Client: The target is an AraC family transcriptional regulator from Cyanophyceae, possibly just one domain of it: MKNTWQKILQLLIWQMLFISQFHFACTFKITTGKSLHCYLTQRRIKRAKVLLSVTQFAIAEVAYRIGFYNQSHFTAQFRKLTGVTPKQYRECL

The starting nanobody, numbered sequentially: QVKLEESGGGSVQTGGSLRLTCAASGRTDGIYAMGWFRQAPGKEREFVSGIDWDDGSTGYADSVKGRFTISRDNAKNTVDLQMNSLKPEDTAIYYCAALQVLFYPDGYRATNYWGQGTQVTVSS

The predicted pose of the binder on its target:
Amino acid sequence: MKNTWQKILQLLIWQMLFISQFHFACTFKITTGKSLHCYLTQRRIKRAKVLLSVTQFAIAEVAYRIGFYNQSHFTAQFRKLTGVTPKQYRECL
Amino acid sequence: QVKLEESGGGSVQTGGSLRLTCAASGRTDGIYAMGWFRQAPGKEREFVSGIDWDDGSTGYADSVKGRFTISRDNAKNTVDLQMNSLKPEDTAIYYCAALQVLFYPDGYRATNYWGQGTQVTVSS
Repeated sequence: MKNTWQKILQLLIWQMLFISQFHFACTFKITTGKSLHCYLTQRRIKRAKVLLSVTQFAIAEVAYRIGFYNQSHFTAQFRKLTGVTPKQYRECL
Repeated sequence: QVKLEESGGGSVQTGGSLRLTCAASGRTDGIYAMGWFRQAPGKEREFVSGIDWDDGSTGYADSVKGRFTISRDNAKNTVDLQMNSLKPEDTAIYYCAALQVLFYPDGYRATNYWGQGTQVTVSS
């Protein structure tokens, strides 16, 4: 699947701008096997791991930069997907 | 609340080059991807190029591969489109686009932002 990433990026931009979010979410699920919400959350948590590893930003600042409205929600989602809190993750580095 | 401003459009002859720049300002937290679309007279707006804001992965429409290069500057919140080997078929209004995704306890909100467009004209 040499163009899968390009197709996903194109689908995100193209479909969000021209088709309802419901149609895009359905197409995304069929194409990738994941819900759009799950995919977006996983991407943001992957980015959070990078910031926790390479910066000294406070946990609240990390949450804000990656698009979470508050730290509590970020911490809950991070722990749900990784098994540890953001603070614990940084301490084990 | 993201504002996008394009610059760098203009007129060139076939084979020429132009560099478009899009500057994002305002509430830029949670930008997920940015890219370029274009619309020629009498045609539908079409995807040109996009860049993933997290890992920098790029995508291109088949019609521009090898001629156009998208790049980003996270410090300046800008995205550039270097357009080389321009053809008359590239004549269009070029629009910058950004996808912002913000997460709330009860879900997420994805919002698309568009620039005003900048004219690119390629003459024979």

Consultant: Every structure and outcome here is a computational prediction, not a measurement.

Client: Does changing the binder's I to V at position 31 in CDR1, with P to I at position 105 in CDR3, leave binding intact?

Consultant: The starting design, our parent, has no reliable pose, so neither residue has known contacts. The pair impairs predicted binding, and no pose emerges to explain why.

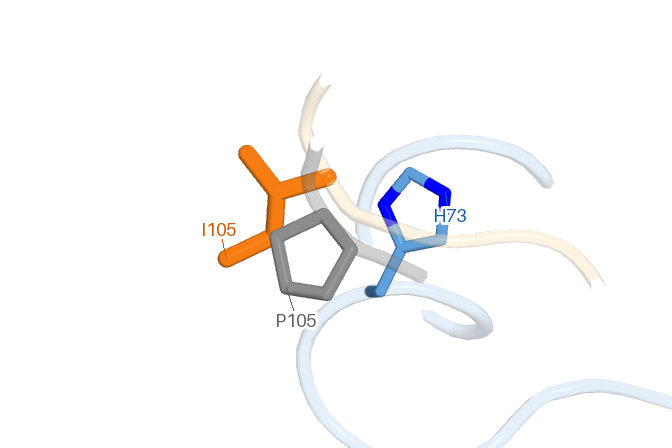
P to I at position 105 near target H73, with the old side chain gray, the new one orange and target residues blue. Throughout, dashed lines are the polar contacts of just the one model drawn; only those that persist from model to model count as bonds in the text.

Client: Does G to E at position 30 in CDR1 reduce affinity?

Consultant: Yes, it reduces predicted affinity. Glutamate adds charge and restricts a flexible backbone, but with neither version placed reliably, the cause is unclear.

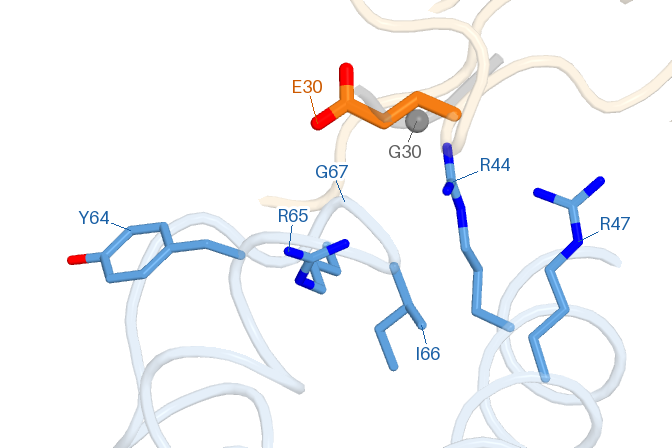
G to E at position 30, with target R44, R47 and R65.

Client: Is binding impaired by D to I at position 54 and S to I at position 57, both in CDR2?

Consultant: Yes, it is predicted to be impaired. Two polar side chains become hydrophobic, with no trustworthy contacts before or after.

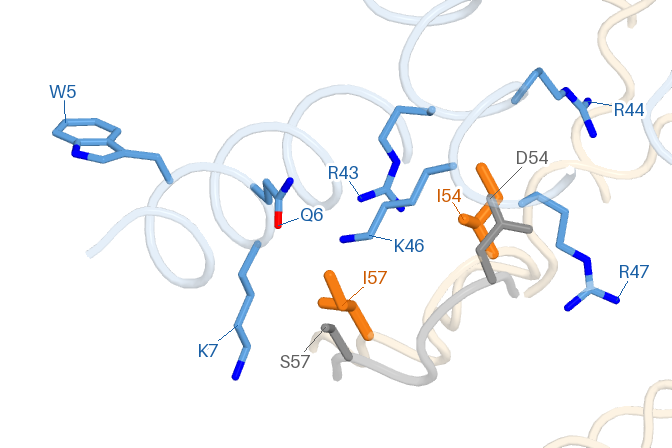
D to I at position 54 and S to I at position 57, with target R43 and R47.

Client: Does binding survive Y to H at position 32 in CDR1, with L to F at position 102 in CDR3?

Consultant: No, modelled binding suffers. The pose stays unresolved, and neither the smaller ring nor the added one can be singled out.

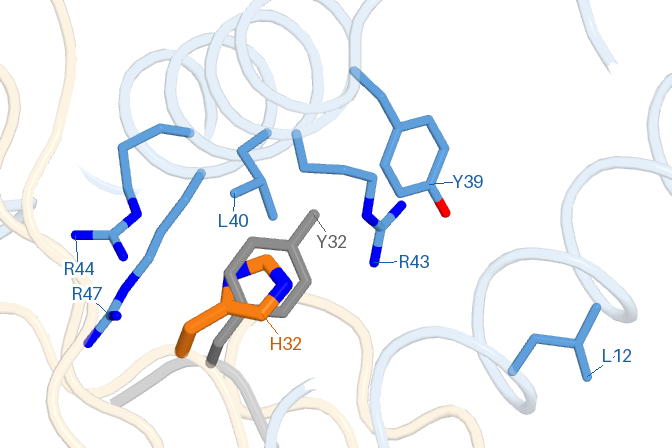
Y to H at position 32, with target L40, R43 and R44.

Client: Do D to E at position 54 and Y to R at position 108 in CDR3 lower affinity?

Consultant: Yes, computed affinity falls. One lengthens an acid and the other swaps a ring for a positive charge, again without a settled pose.

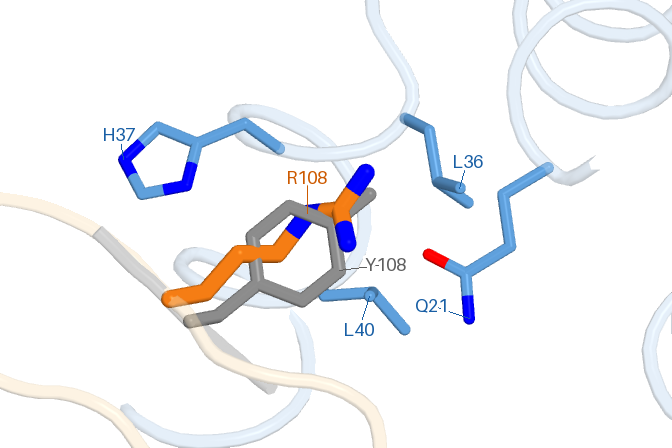
Y to R at position 108, with target Q21, H37 and L40.

Client: Is binding hurt by S to K at position 57 and A to K at position 110 in CDR3?

Consultant: No, predicted binding is about the same. The added lysines bring no definite pose, and the parent stays.

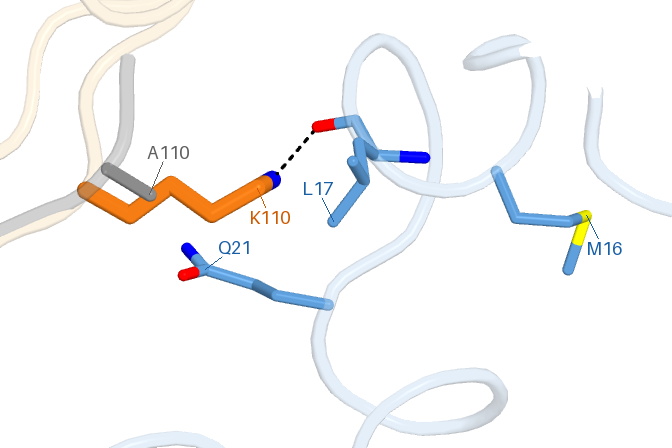
A to K at position 110, with target M16, L17 and Q21.

Client: Does N to L at position 112 in CDR3 leave binding intact?

Consultant: No, it weakens predicted binding. Leucine lacks the amide's hydrogen bonding, though no dependable pose shows whether that matters.

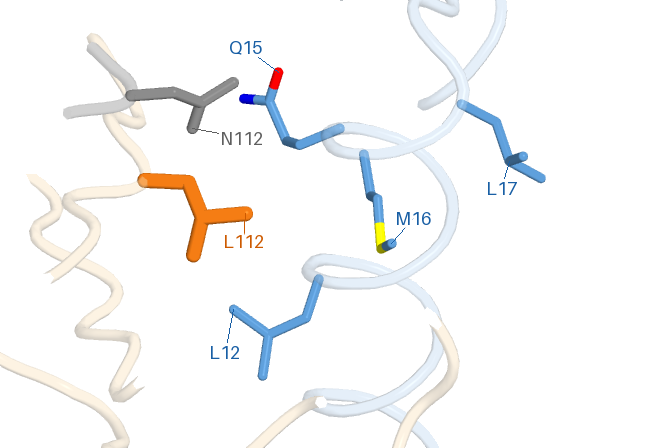
N to L at position 112, with target M16 and L17.

Client: Do D to L at position 52 in CDR2 and A to V at position 97 in CDR3 reduce affinity?

Consultant: Yes, affinity is expected to drop. A charge goes and bulk is added, but the binder's placement remains too uncertain for an explanation.

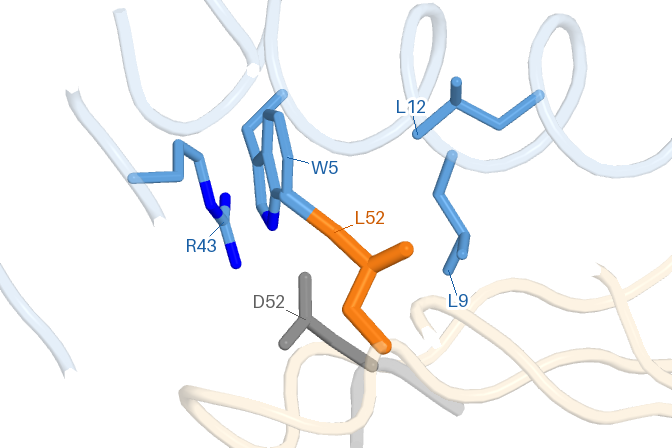
D to L at position 52, with target L12 and R43.

Client: Is binding impaired by D to E at position 29 in CDR1, with G to R at position 59 in CDR2?

Consultant: Not at all; predicted binding is enhanced, and a credible pose appears. E29 hydrogen-bonds to and lies against target Y64, while R59 rests on target L11 and W14. Longer reach may help either residue, so they share the credit. This design becomes the parent.

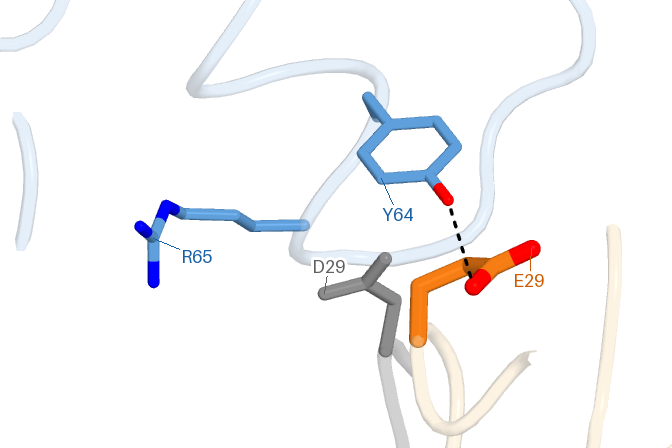
D to E at position 29, with target Y64 and R65.

Client: In CDR3, V101 grazes target L40 and G67. F103 nestles against target H37, L40, T41, R44 and F68, its backbone bonding to those of G67 and Y69. Do V to F at position 101 and F to E at position 103 leave binding intact?

Consultant: No, predicted binding is severely impaired and the pose is lost. Burying a charge in that largely hydrophobic site is probably costly, though the larger residue at 101 could also crowd the interface.

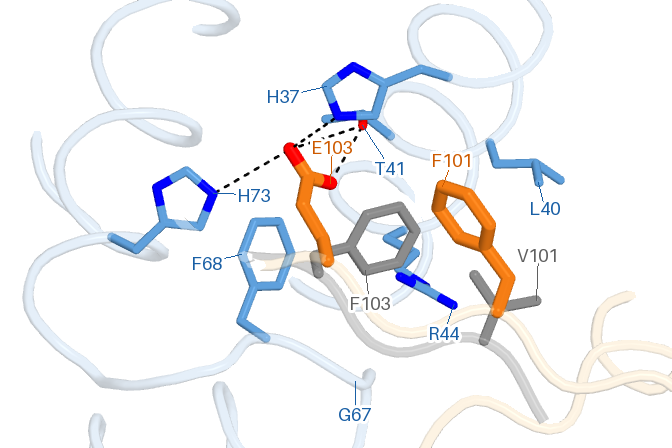
V to F at position 101 and F to E at position 103, with target L40, R44 and F68.

Client: Starting from those same contacts, does F to L at position 103 reduce affinity?

Consultant: No, modelled affinity is essentially unchanged. Leucine loses target H37 but keeps the other packing and the backbone bonds. Elsewhere, binder G30 gains backbone bonds to target R44 and R65, and D54 meets target R47. A nonaromatic hydrophobe apparently suffices, but the parent keeps F103.

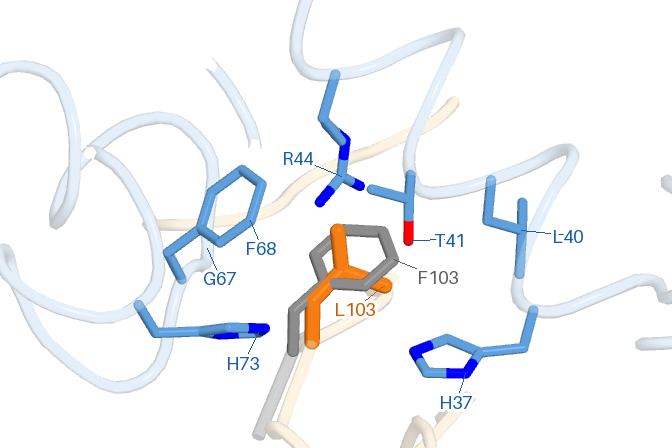
F to L at position 103, with target H37, L40 and F68.

Client: In CDR1, G30 brushes target R44, R65, I66 and G67, and A33 sits against target W14. Is binding impaired by G to L at position 30 and A to W at position 33?

Consultant: Yes, it is predicted to be impaired, and no reliable pose remains. Both small residues lie close to the target, so either enlargement may clash.

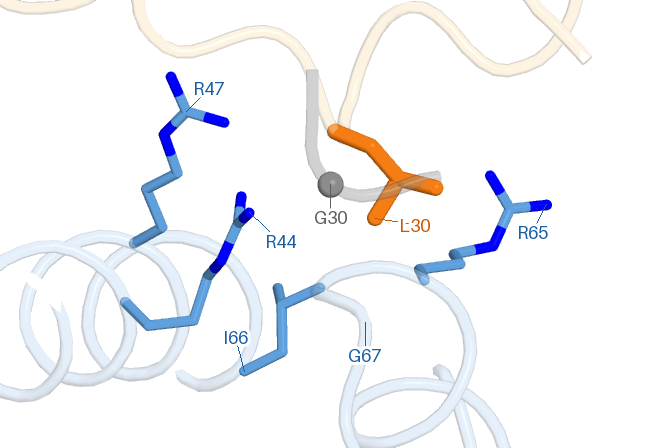
G to L at position 30, with target R44, R65 and I66.

Client: Given those light contacts, does G to A at position 30 leave binding intact?

Consultant: Yes, and it improves predicted binding. The pose shifts, and A30 bonds backbone to backbone with target R65. Binder R27 takes over target Y64 from E29, whose backbone now bonds to target R44, while framework F37 leaves target L17. A methyl may steady the loop while fitting where larger groups might not. This is the new parent.

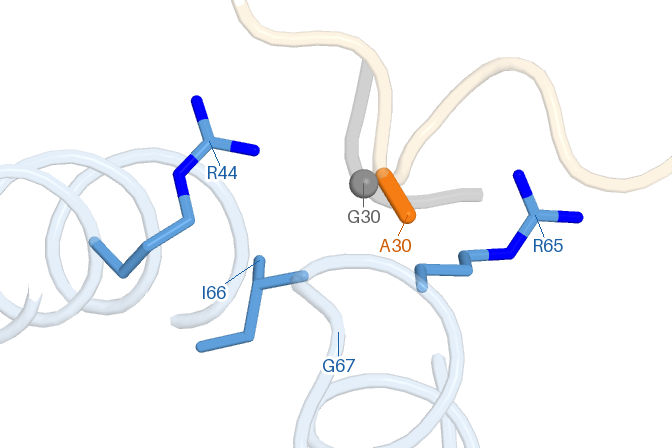
G to A at position 30, with target R44, R65 and G67.

Client: N112 has no lasting contact with the target. Does N to H at position 112 reduce affinity?

Consultant: Yes, it lowers computed affinity. Histidine bonds to the backbone of target M16 and packs against M16 and L17, and binder F37 regains L17. However, binder Y32 loses its backbone bond to target R43. The contacts don't clearly explain the decline; more of them need not mean a better design.

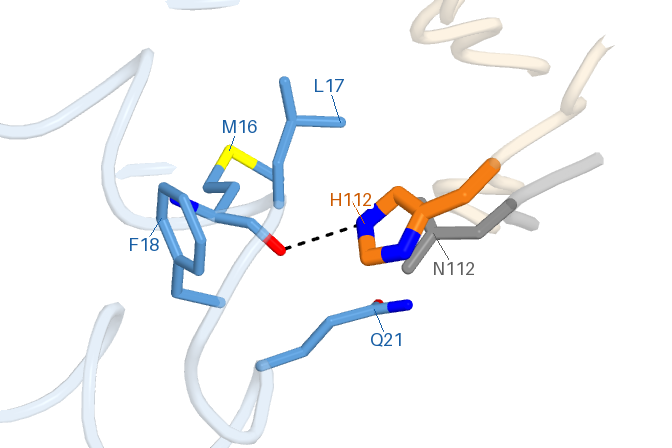
N to H at position 112, with target M16 and L17.

Client: Besides that R43 bond, Y32 lies against target L40, R43 and R44 and bonds to the backbone of L40. R59 now has no consistent partner. Is binding impaired by Y to L at position 32 and R to G at position 59?

Consultant: Not at all; predicted binding is greatly enhanced. L32 packs against target I13 and L40, and the restored G59 skims target W14. In the shifted pose, the backbones of binder E29 and I31 bond to target R47, and that of A30 to R44. Target R44 loses its bonds to E29 and D54, and binder Y108 leaves target L36. Leucine may suit this hydrophobic patch and let CDR1 settle, but removing arginine could also help against an arginine-rich surface. Both substitutions carry forward.

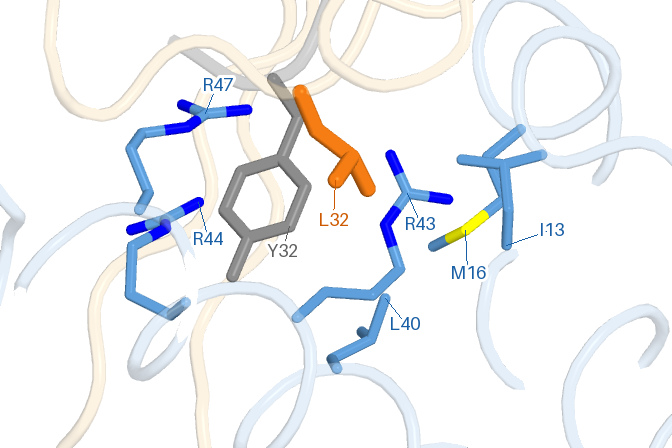
Y to L at position 32, with target I13, L40 and R47.

Client: Y108 rests on target Q21, H37 and L40, and A110 just reaches target M16 and Q21. Do Y to E at position 108 and A to I at position 110 leave binding intact?

Consultant: No, modelled binding is far weaker. E108 bonds to target H37 and, through its backbone, Q21, but loses L40; I110 leans on Q21. As the pose moves, binder V101 gains target L40 and F103 loses H37. Losing the ring may be the main cost, though the pair cannot show that.

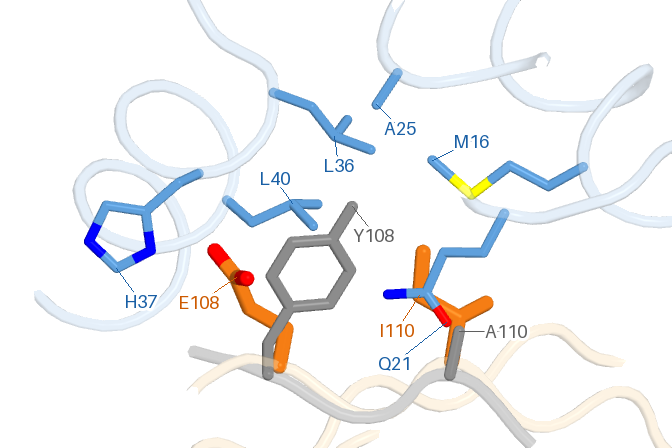
Y to E at position 108 and A to I at position 110, with target Q21, H37 and L40.

Client: From the same parent, does Y to E at position 108 alone reduce affinity?

Consultant: Yes, predicted affinity falls sharply, even without the isoleucine. The pose shifts; E108 makes those same bonds and still touches target H37 and L40, and binder L32 gains a backbone bond to target R43. Polar bonds seemingly cannot replace the ring's broad packing.

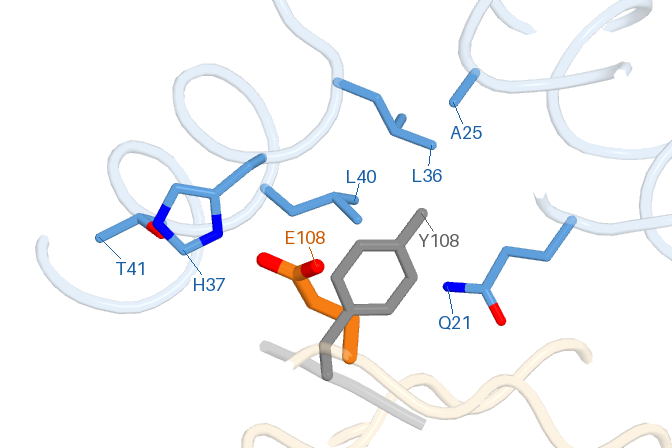
Y to E at position 108, with target Q21, H37 and L40.

Client: Which design is best overall?

Consultant: The one with D to E at position 29, G to A at position 30 and Y to L at position 32, predicted to bind far better than the start: QVKLEESGGGSVQTGGSLRLTCAASGRTEAILAMGWFRQAPGKEREFVSGIDWDDGSTGYADSVKGRFTISRDNAKNTVDLQMNSLKPEDTAIYYCAALQVLFYPDGYRATNYWGQGTQVTVSS

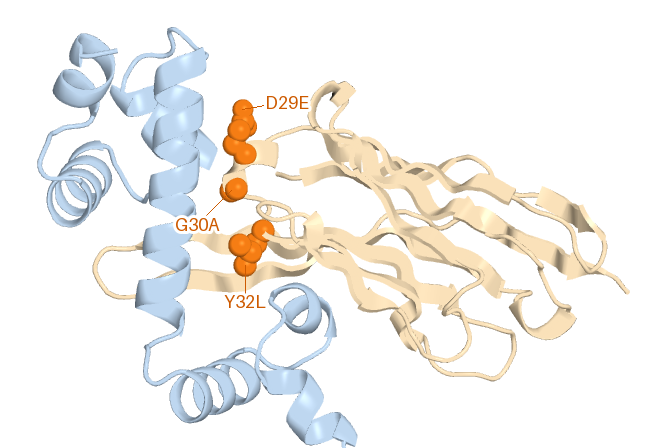
The final complex, with the target pale blue, the binder pale orange and side chains differing from the start as orange spheres.

Client: What does this target want from a binder?

Consultant: The predictions favor hydrophobic CDR3 anchors: F or L at 103 against target L40, T41, R44 and F68, and tyrosine at 108 across Q21, H37 and L40. In CDR1 they favor alanine at 30 and, though it is never changed alone, leucine at 32 against target I13 and L40, with the loop's backbone bonding to R44 and R47.

In the final model, binder acids meet target arginines: E29 pairs with R65, D52 with R43, and D54 with R43 and R47. Framework F37 and F47 cover the target's hydrophobic W14, L17 and F18. These roles rest mainly on contacts.

The predictions argue against glutamate at 108 or 30, and against leucine or histidine replacing N112, which finally bonds to the backbone of target L17. From paired substitutions only, they also discourage an acid at 103 and bulk at 30, 33 or 101.